# Fitting a helical minibinder to a bacterial serine aminopeptidase domain

The site on this target, a bacterial serine aminopeptidase S33 domain-containing protein, posed a problem of mixed chemistry. Patches of leucine, isoleucine and phenylalanine lay among charged and amide side chains, so a binder had to cover greasy surface while leaving polar groups with partners or access to water.

Target sequence: MRHPASSILNALAYLPERQILQTPAILGMTYTDLSIGTADGETLHGWWLPAPNSVGHILFAHGNGGNVGDRVALFALLVEAGFDVLAFDYRGYGRSTGRPTEHGTYQDARAARRVLLEQPGIDPNRVLYLGKSLGGGVLLELAEAYPPAGLMLMSTFSGMRDAARSIYPFLPRPLIPDAYPSERRIRRLRVPVLIMHGDQDELLPLRHAERLYAAAREPKQLKVFPGAGHNDLILVGGRAWFELVRDWARAVVRP

Starting binder, 65 residues: MSKEQQKELKKRFLEFMASIKKEGYDPEEYERFSEKAAEVALKGQKRINRIEGPFFHHYFPHYYY

Computed backbone of the complex, before any changes:
Amino acid sequence: MRHPASSILNALAYLPERQILQTPAILGMTYTDLSIGTADGETLHGWWLPAPNSVGHILFAHGNGGNVGDRVALFALLVEAGFDVLAFDYRGYGRSTGRPTEHGTYQDARAARRVLLEQPGIDPNRVLYLGKSLGGGVLLELAEAYPPAGLMLMSTFSGMRDAARSIYPFLPRPLIPDAYPSERRIRRLRVPVLIMHGDQDELLPLRHAERLYAAAREPKQLKVFPGAGHNDLILVGGRAWFELVRDWARAVVRP
Amino acid sequence: MSKEQQKELKKRFLEFMASIKKEGYDPEEYERFSEKAAEVALKGQKRINRIEGPFFHHYFPHYYY
């Protein structure tokens, strides 16, 4: 145990649920349950969702709450956009073993990426990362080690320290570990970045996205969705969200 | 998010899903699929909000009842 503030931050950062309430089958989608072994001995659960005539492959990392079953509609839209999807649950989420930690989530993403590359028909030059909230922080670390063709971030914090202070302003900065330092990491990234955020996100104020955008290198794009909060970007954005993601992702994988 | 806001978001999402056409689809079958997808999207979003809601209690209580 490092610091008492580290224990508090872990409890705030990870909100896993073991029960998966929805599978892709509820929408009639083709999918495969995956068993994903991590380098440090955990076994993760995930889904492989192939697209007909796929134009690219998306590794998706979800936010801190729930599990993969809570994002099935997103997967349907990504497949409709022409992309295979690998979605996974971090250790401690859904059917995955273990308990979540920052380092653990980095190992989980590496294992998920390895399994993605083993799927049929994968072109490593057409792999994109899509991260939401916590998942953006996880995939920024992965992108430093294993750059994708492009990185998409939805509702992602500039850093966990800044996020914790946005939620609990009374927490002194020295007591909050600098976990998931997304602003620092995105500054070093040399791949195309799409940043998406709602202007009504009351968990992570828009300035998080603005800091990420300012720190990112070109090519970069920021899209602000009027009226969207932290967890309804897709519902509020609707067609605008779908067309942006589809068109941006397709352009990136066809340089 | 209020019940009225949720109903409006579901309506907008249904209209979006209906606009995504698949060749060779029976229109009634596609409409049912679109309605199901909207329900799936809303259910997922509601669960995530319930799980994350305690983070908002101290600052934004009026948005998450």
């Amino acid at each position: 145990m490092r610091h008492p503030a580290s224990s508090i931050l872990n409890a705030l950062a990870y909100l896993p649920e073991r029960q998966i309430l929805q599978t892709p089958a509820i929408l009639g989608m083709t999918y495969t349950d995956l068993s994903i072994g991590t380098a440090d001995g955990e076994t993760l659960h995930g889904w492989w969702l192939p697209a007909p005539n796929s134009v690219g492959h998306i590794l998706f990392a979800h936010g801190n709450g729930g599990n993969v079953g809570d994002r099935v509609a997103l997967f349907a839209l990504l497949v409709e956009a022409g992309f295979d999807v690998l979605a996974f649950d971090y250790r401690g989420y859904g059917r995955s073993t273990g308990r979540p930690t920052e380092h653990g989530t980095y190992q989980d993403a590496r294992a998920a990426r390895r399994v993605l590359l083993e799927q049929p028909g994968i072109d490593p030059n057409r792999v994109l990362y899509l991260g939401k909230s916590l998942g953006g922080g996880v995939l920024l670390e992965l992108a430093e080690a294993y750059p994708p063709a492009g990185l998409m971030l939805m509702s992602t914090f500039s850093g966990m320290r800044d996020a914790a202070r946005s939620i609990y302003p009374f927490l002194p900065r020295p007591l909050i570990p600098d976990a998931y330092p997304s602003e620092r990491r995105i500054r070093r990234l040399r791949v195309p970045v799409l940043i998406m955020h709602g202007d009504q996100d009351e968990l992570l104020p828009l300035r998080h996205a603005e800091r990420l955008y300012a720190a990112a290198r070109e090519p970069k794009q920021l899209k602000v969705f009027p009226g969207a909060g932290h967890n309804d970007l897709i519902l509020v954005g609707g067609r605008a969200w779908f067309e942006l993601v589809r068109d941006w992702a397709r352009a990136v994988v066809r340089p | 998010m209020s019940k009225e806001q949720q109903k409006e978001l579901k309506k907008r999402f249904l209209e979006f899903m209906a606009s995504i056409k698949k060749e060779g689809y029976d229109p009634e079958e596609y409409e049912r699929f679109s309605e199901k997808a909207a329900e799936v999207a809303l259910k997922g979003q509601k669960r995530i909000n319930r799980i994350e809601g305690p983070f908002f209690h101290h600052y934004f209580p009026h948005y998450y009842y």

All structures and binding changes described here came from computation, and none was measured at the bench. Each mutant was compared with the reference, meaning the best design up to that point, initially the starting binder.

## I48Y

Ile48, in the binder's second helix, rested against the target's Asp70, Arg71 and Asn231. With tyrosine in its place, predicted affinity was far lower. The mutant could not be placed reliably on the target, perhaps because the ring was too large for the space isoleucine had filled.

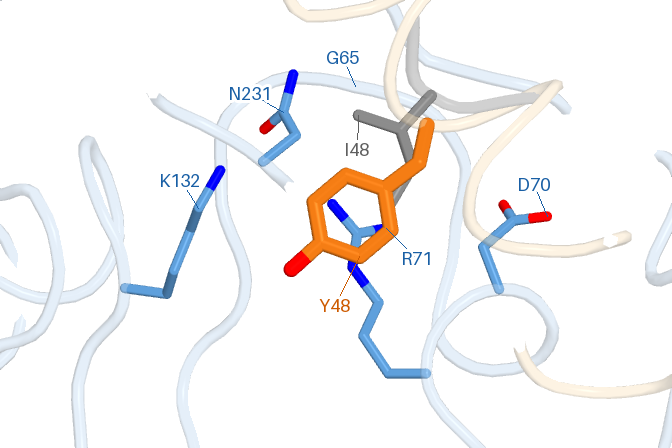
I48Y near target Asp70, Arg71 and Asn231, with the old side chain gray, the new one orange and target residues blue. Throughout, dashed lines are the polar contacts of just the one model drawn; the description keeps to bonds found in a majority of the models.

## V40E and F55S

Binder Val40 touched target Gln22, Ile26, Leu27, Val72 and Ala73, while Phe55 covered target Leu12 and Leu15. Swapping them for glutamate and serine was computed to be highly unfavorable. No dependable binding geometry emerged. Both swaps put polar groups on largely nonpolar surface, so either could have been responsible.

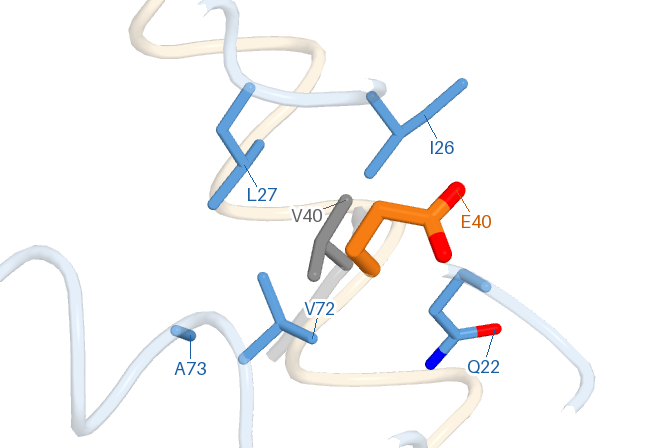
V40E among target Gln22, Ile26, Leu27, Val72 and Ala73.

## K36W

The binder's Lys36 lay along target Ile26 and Leu27. Tryptophan here was predicted to destabilize the complex severely, and the binder's position became uncertain. A flexible lysine can lend its carbon chain to a greasy patch in ways that a rigid indole may have been unable to copy.

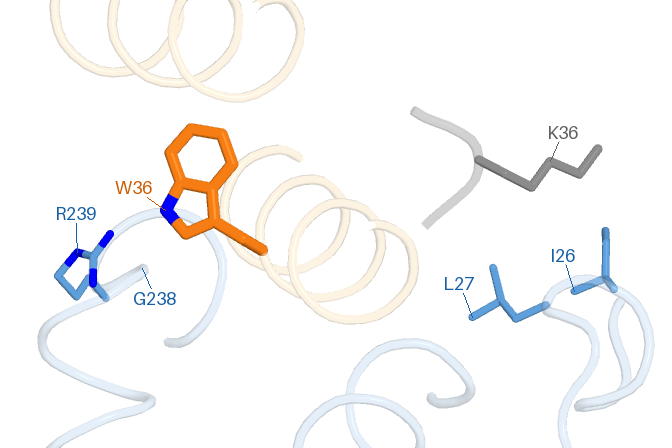
K36W, laid onto the reference's pose, with target Ile26 and Leu27.

## F13W and K43Q

Phe13, in the binder's first helix, contacted target Leu235, and Lys43, in the second, contacted target Leu21 and Gln22. With tryptophan and glutamine substituted, computed binding went up sharply, and this mutant became the reference.

Trp13 reached target Ile234 as well as Leu235, while Gln43 kept only Gln22. Binder Arg12, Phe16 and Phe60 gained contacts with target Leu235, Ile234 and Ile167, respectively, although binder Asn49 lost its hydrogen bond to Asn231. The larger ring plausibly improved nonpolar packing, but this mutant could not separate the two swaps.

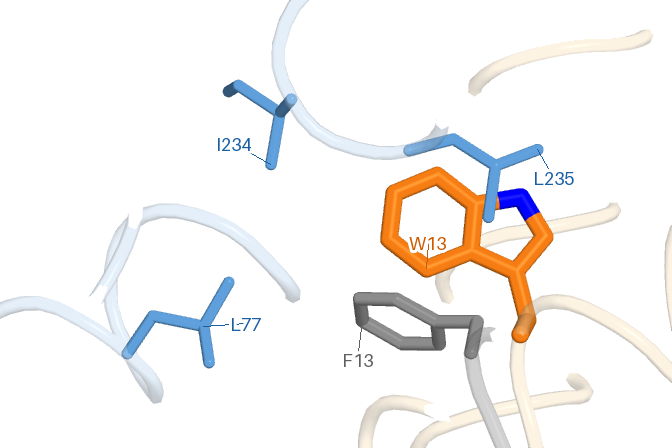
F13W beside target Leu77, Ile234 and Leu235.

## W13M

Methionine replaced the binder's new Trp13, which spanned target Ile234 and Leu235. The predicted effect was strongly negative. Met13 held only Leu235, and the contacts recently gained by binder Arg12 and Phe16 disappeared. Since Gln43 was still present, the result suggested that the broad ring mattered in its own right, possibly by also supporting its neighbors.

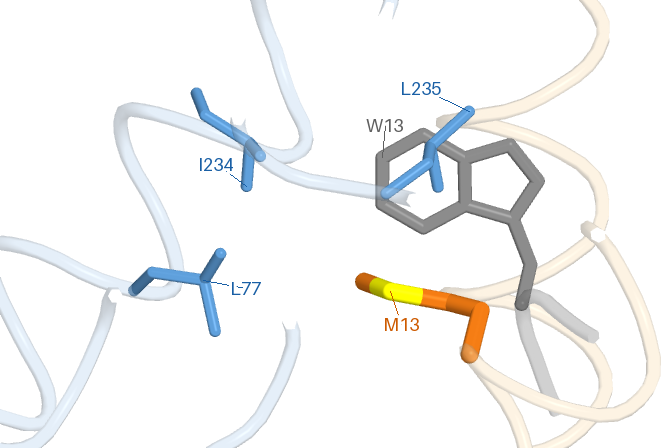
W13M with target Leu77, Ile234 and Leu235.

## S19W and F56V

Binder Ser19 only grazed target Arg239, and Phe56 leaned on target Leu203. Predicted affinity was much lower with tryptophan and valine at these positions. Trp19 met target Arg239, Phe242 and Glu243, but Val56 had no lasting partner, and binder Phe16 lost Ile234 and Arg239. Valine may have been too short, or the added ring may have disturbed existing packing.

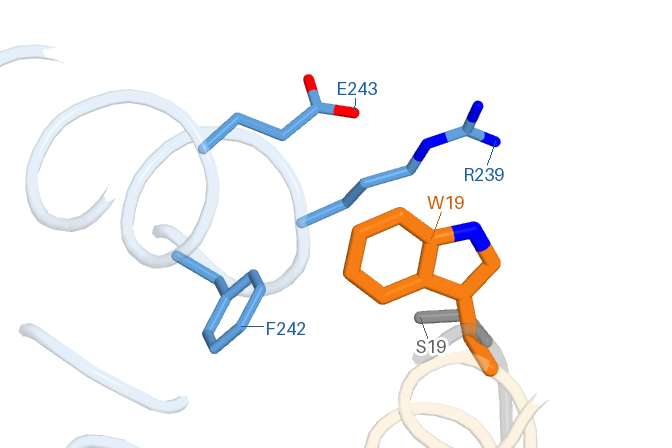
S19W near target Arg239, Phe242 and Glu243.

## R47P

The binder's Arg47 formed salt bridges with target Glu17 and Asp70, touched Leu21 and hydrogen-bonded to the Gln19 backbone. Computed binding went down steeply with proline, and no trustworthy arrangement remained. Proline offers neither charge nor a hydrogen-bond donor and tends to break helices, so both the polar network and the helix probably suffered.

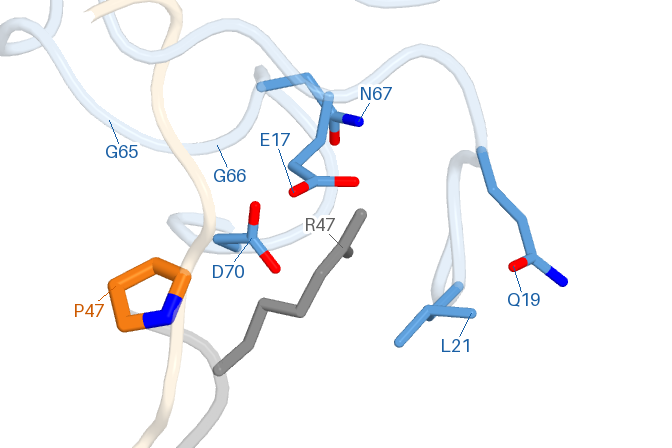
R47P, laid onto the reference's pose, with target Glu17, Gln19, Leu21 and Asp70.

## I20T and A37E

Binder Ile20 sat against target Phe242, and Ala37 against target Leu27. Changing them to threonine and glutamate was computed to be very unfavorable. Both contacts survived, and Thr20 added target Leu77, so the contacts did not explain the result. One possibility was the cost of stripping water from polar groups beside hydrophobic residues.

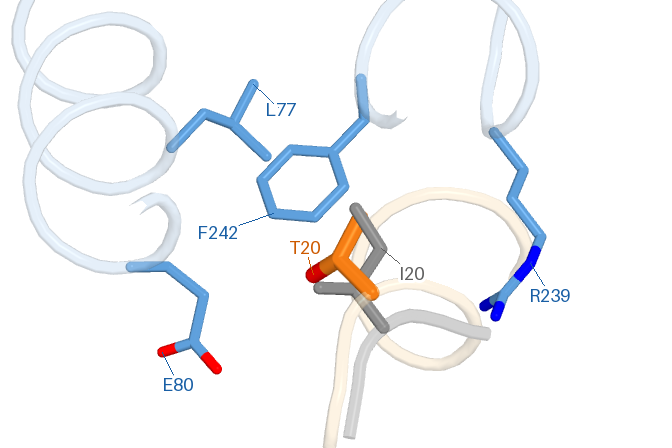
I20T with target Leu77, Glu80, Arg239 and Phe242.

## W13M and I48L

This mutant put methionine at binder Trp13, which touched target Ile234 and Leu235, and leucine at Ile48, which touched target Asp70 and Arg71. The pair was predicted to destabilize the complex greatly. W13M alone had retained a defined binding mode, whereas this mutant did not, hinting that even a shifted branch point at position 48 fitted poorly.

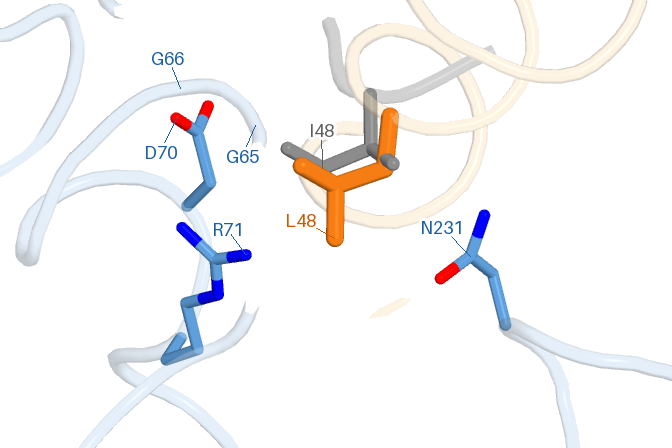
I48L near target Gly65, Asp70, Arg71 and Asn231.

## E39L and Y63N

Binder Glu39 and the loop residue Tyr63 merely brushed target Gln22 and Glu202, respectively. With leucine and asparagine, predicted affinity was essentially unchanged, and the reference was kept. Leu39 stayed marginal, Asn63 settled against Glu202, and binder Lys36 lost target Ile26. Both swapped positions seemed peripheral to the interface.

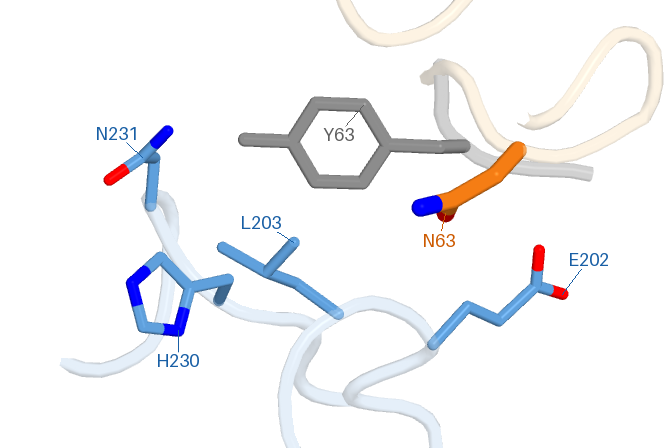
Y63N beside target Glu202 and Leu203.

## V40Y

Binder Val40 hydrogen-bonded through its backbone to target Gln22, with its side chain among Ile26, Leu27, Val72 and Ala73. Tyrosine had a large negative predicted effect, leaving the binder without a credible placement. The ring probably could not fit where the helix passed so close to the target.

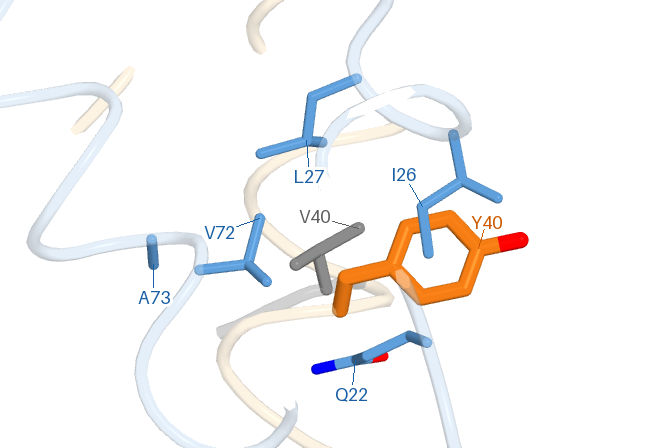
V40Y with target Gln22, Ile26, Leu27, Val72 and Ala73.

## W13P and F56L

Proline replaced binder Trp13, the partner of target Ile234 and Leu235, and leucine replaced Phe56, the partner of target Leu203. Computed binding went down markedly. Leu56 still reached Leu203, but Pro13 kept only Leu235, and binder Arg12 and Phe16 lost the same contacts as in W13M. That resemblance pointed toward position 13, though a cost from Leu56 could not be excluded.

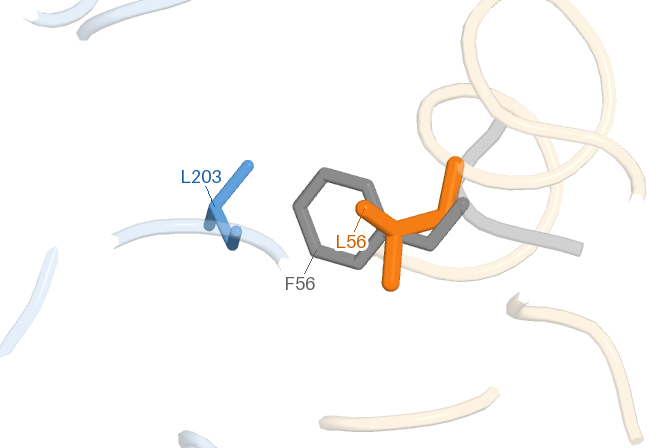
F56L next to target Leu203.

## I48N

The binder's Ile48, lying against target Asp70 and Arg71, was swapped for the similarly sized but polar asparagine. Predicted affinity was far lower. Asn48 only skimmed the surface, binder Glu52 lost its hydrogen bond to target Asn231, and binder Phe60 left Ile167. Taken with the tyrosine and leucine mutants, this suggested a need for isoleucine's particular nonpolar shape, despite the charged neighbors.

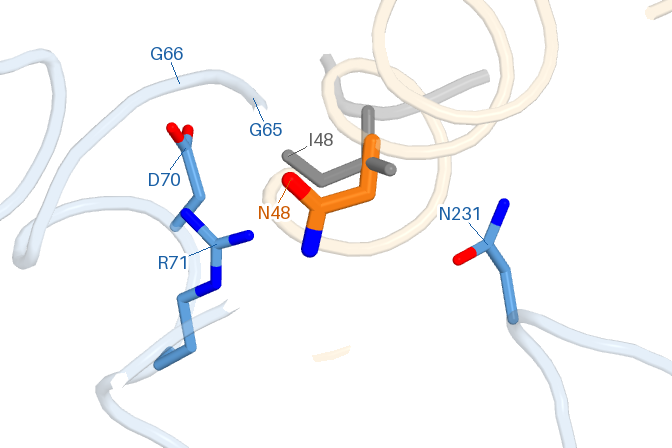
I48N among target Gly65, Asp70, Arg71 and Asn231.

## V40A

Alanine replaced binder Val40, which contacted target Gln22, Ile26, Leu27, Val72 and Ala73. The swap was predicted to stabilize the complex, and the mutant became the reference, carrying F13W and K43Q with it.

Ala40 kept only the backbone hydrogen bond to Gln22, and nearby packing on Ile26 and Leu27 thinned. Elsewhere, binder Trp13 gained target Leu77, while binder Lys22 and Tyr25 formed hydrogen bonds with target Glu80, the lysine to its backbone. A smaller side chain may have let the binder settle differently, consistent with the poor showing of the mutants bearing glutamate or tyrosine here.

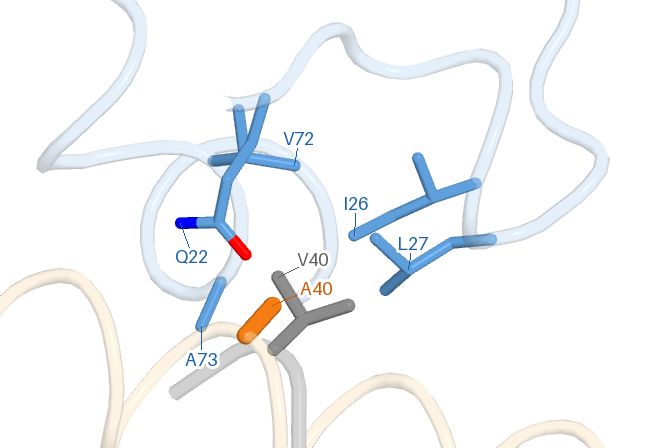
V40A facing target Gln22, Ile26, Leu27, Val72 and Ala73.

## F16W and F55V

Binder Phe16 nestled among target Leu77, Ile234, Gly238, Arg239 and Phe242, while Phe55 lay over target Leu12 and Leu15. Introducing tryptophan and valine was computed to be strongly unfavorable. The binder shifted, Trp16 lacked the Ile234 contact, and Val55 missed Leu12. Crowding at one position, underfilling at the other, or both could have accounted for the loss.

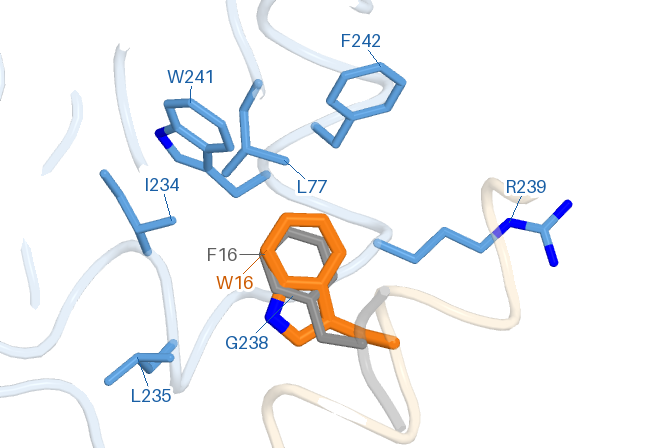
F16W among target Leu77, Ile234, Gly238, Arg239 and Phe242.

## E52Y

The binder's Glu52 hydrogen-bonded to target Asn231. With tyrosine, computed binding stayed about level, so the swap was not carried forward. Tyr52 touched target Leu15 and Leu203 and hydrogen-bonded to Asn64 instead, apparently trading one set of interactions for another of similar worth.

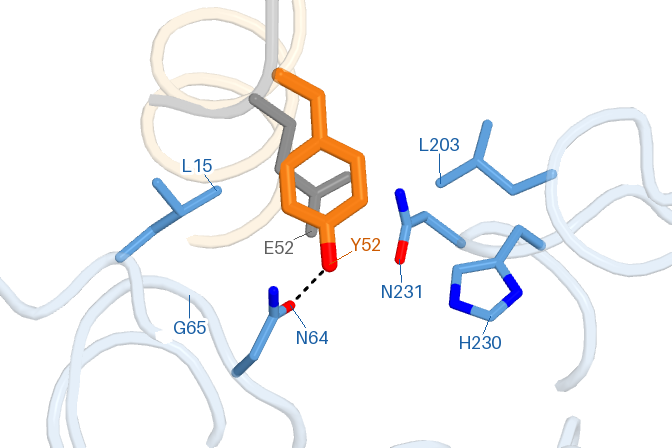
E52Y near target Leu15, Asn64, Leu203 and Asn231.

## The design with F13W, V40A and K43Q

The best design of the series combined these three swaps. Its predicted affinity was far higher than that of the starting binder, and its interface was modelled with confidence.

Final sequence: MSKEQQKELKKRWLEFMASIKKEGYDPEEYERFSEKAAEAALQGQKRINRIEGPFFHHYFPHYYY

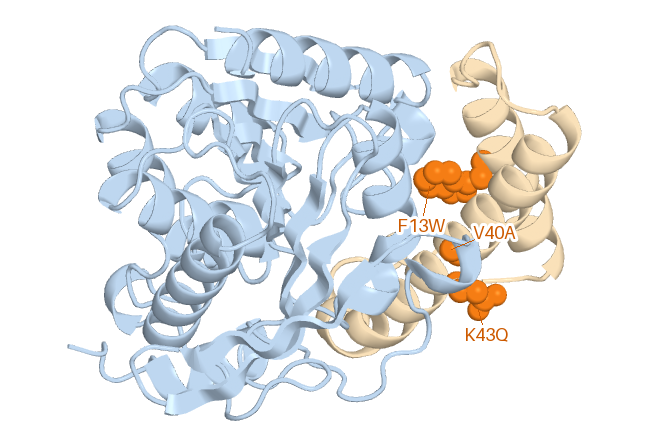
The whole final complex, with the target pale blue, the binder pale orange and side chains that differ from the start as orange spheres.

## What the predictions favored

On the binder's first helix, the predictions favored aromatic packing against the target surface around Leu77, Ile234, Leu235 and Phe242, with tryptophan at position 13, phenylalanine at 16 and a nonpolar isoleucine nearby at 20.

On the second helix, they favored flexible lysine over tryptophan at 36, a small alanine at 40, arginine at 47 to pair with target Glu17 and Asp70, and isoleucine at 48. Phenylalanines at 55 and 56 covered target Leu12, Leu15 and Leu203. The evidence for binder positions 16, 20, 55 and 56 was less direct, as it was for Gln43, because it came only from paired swaps. Positions 39, 52 and 63 tolerated the alternatives tried.

The predictions argued against large rings at binder positions 36, 40 and 48, against proline in the contacting helices, and against polar replacements for nonpolar contacts. They favored side chains matched in size and shape to the local target surface, even where that meant touching less of it.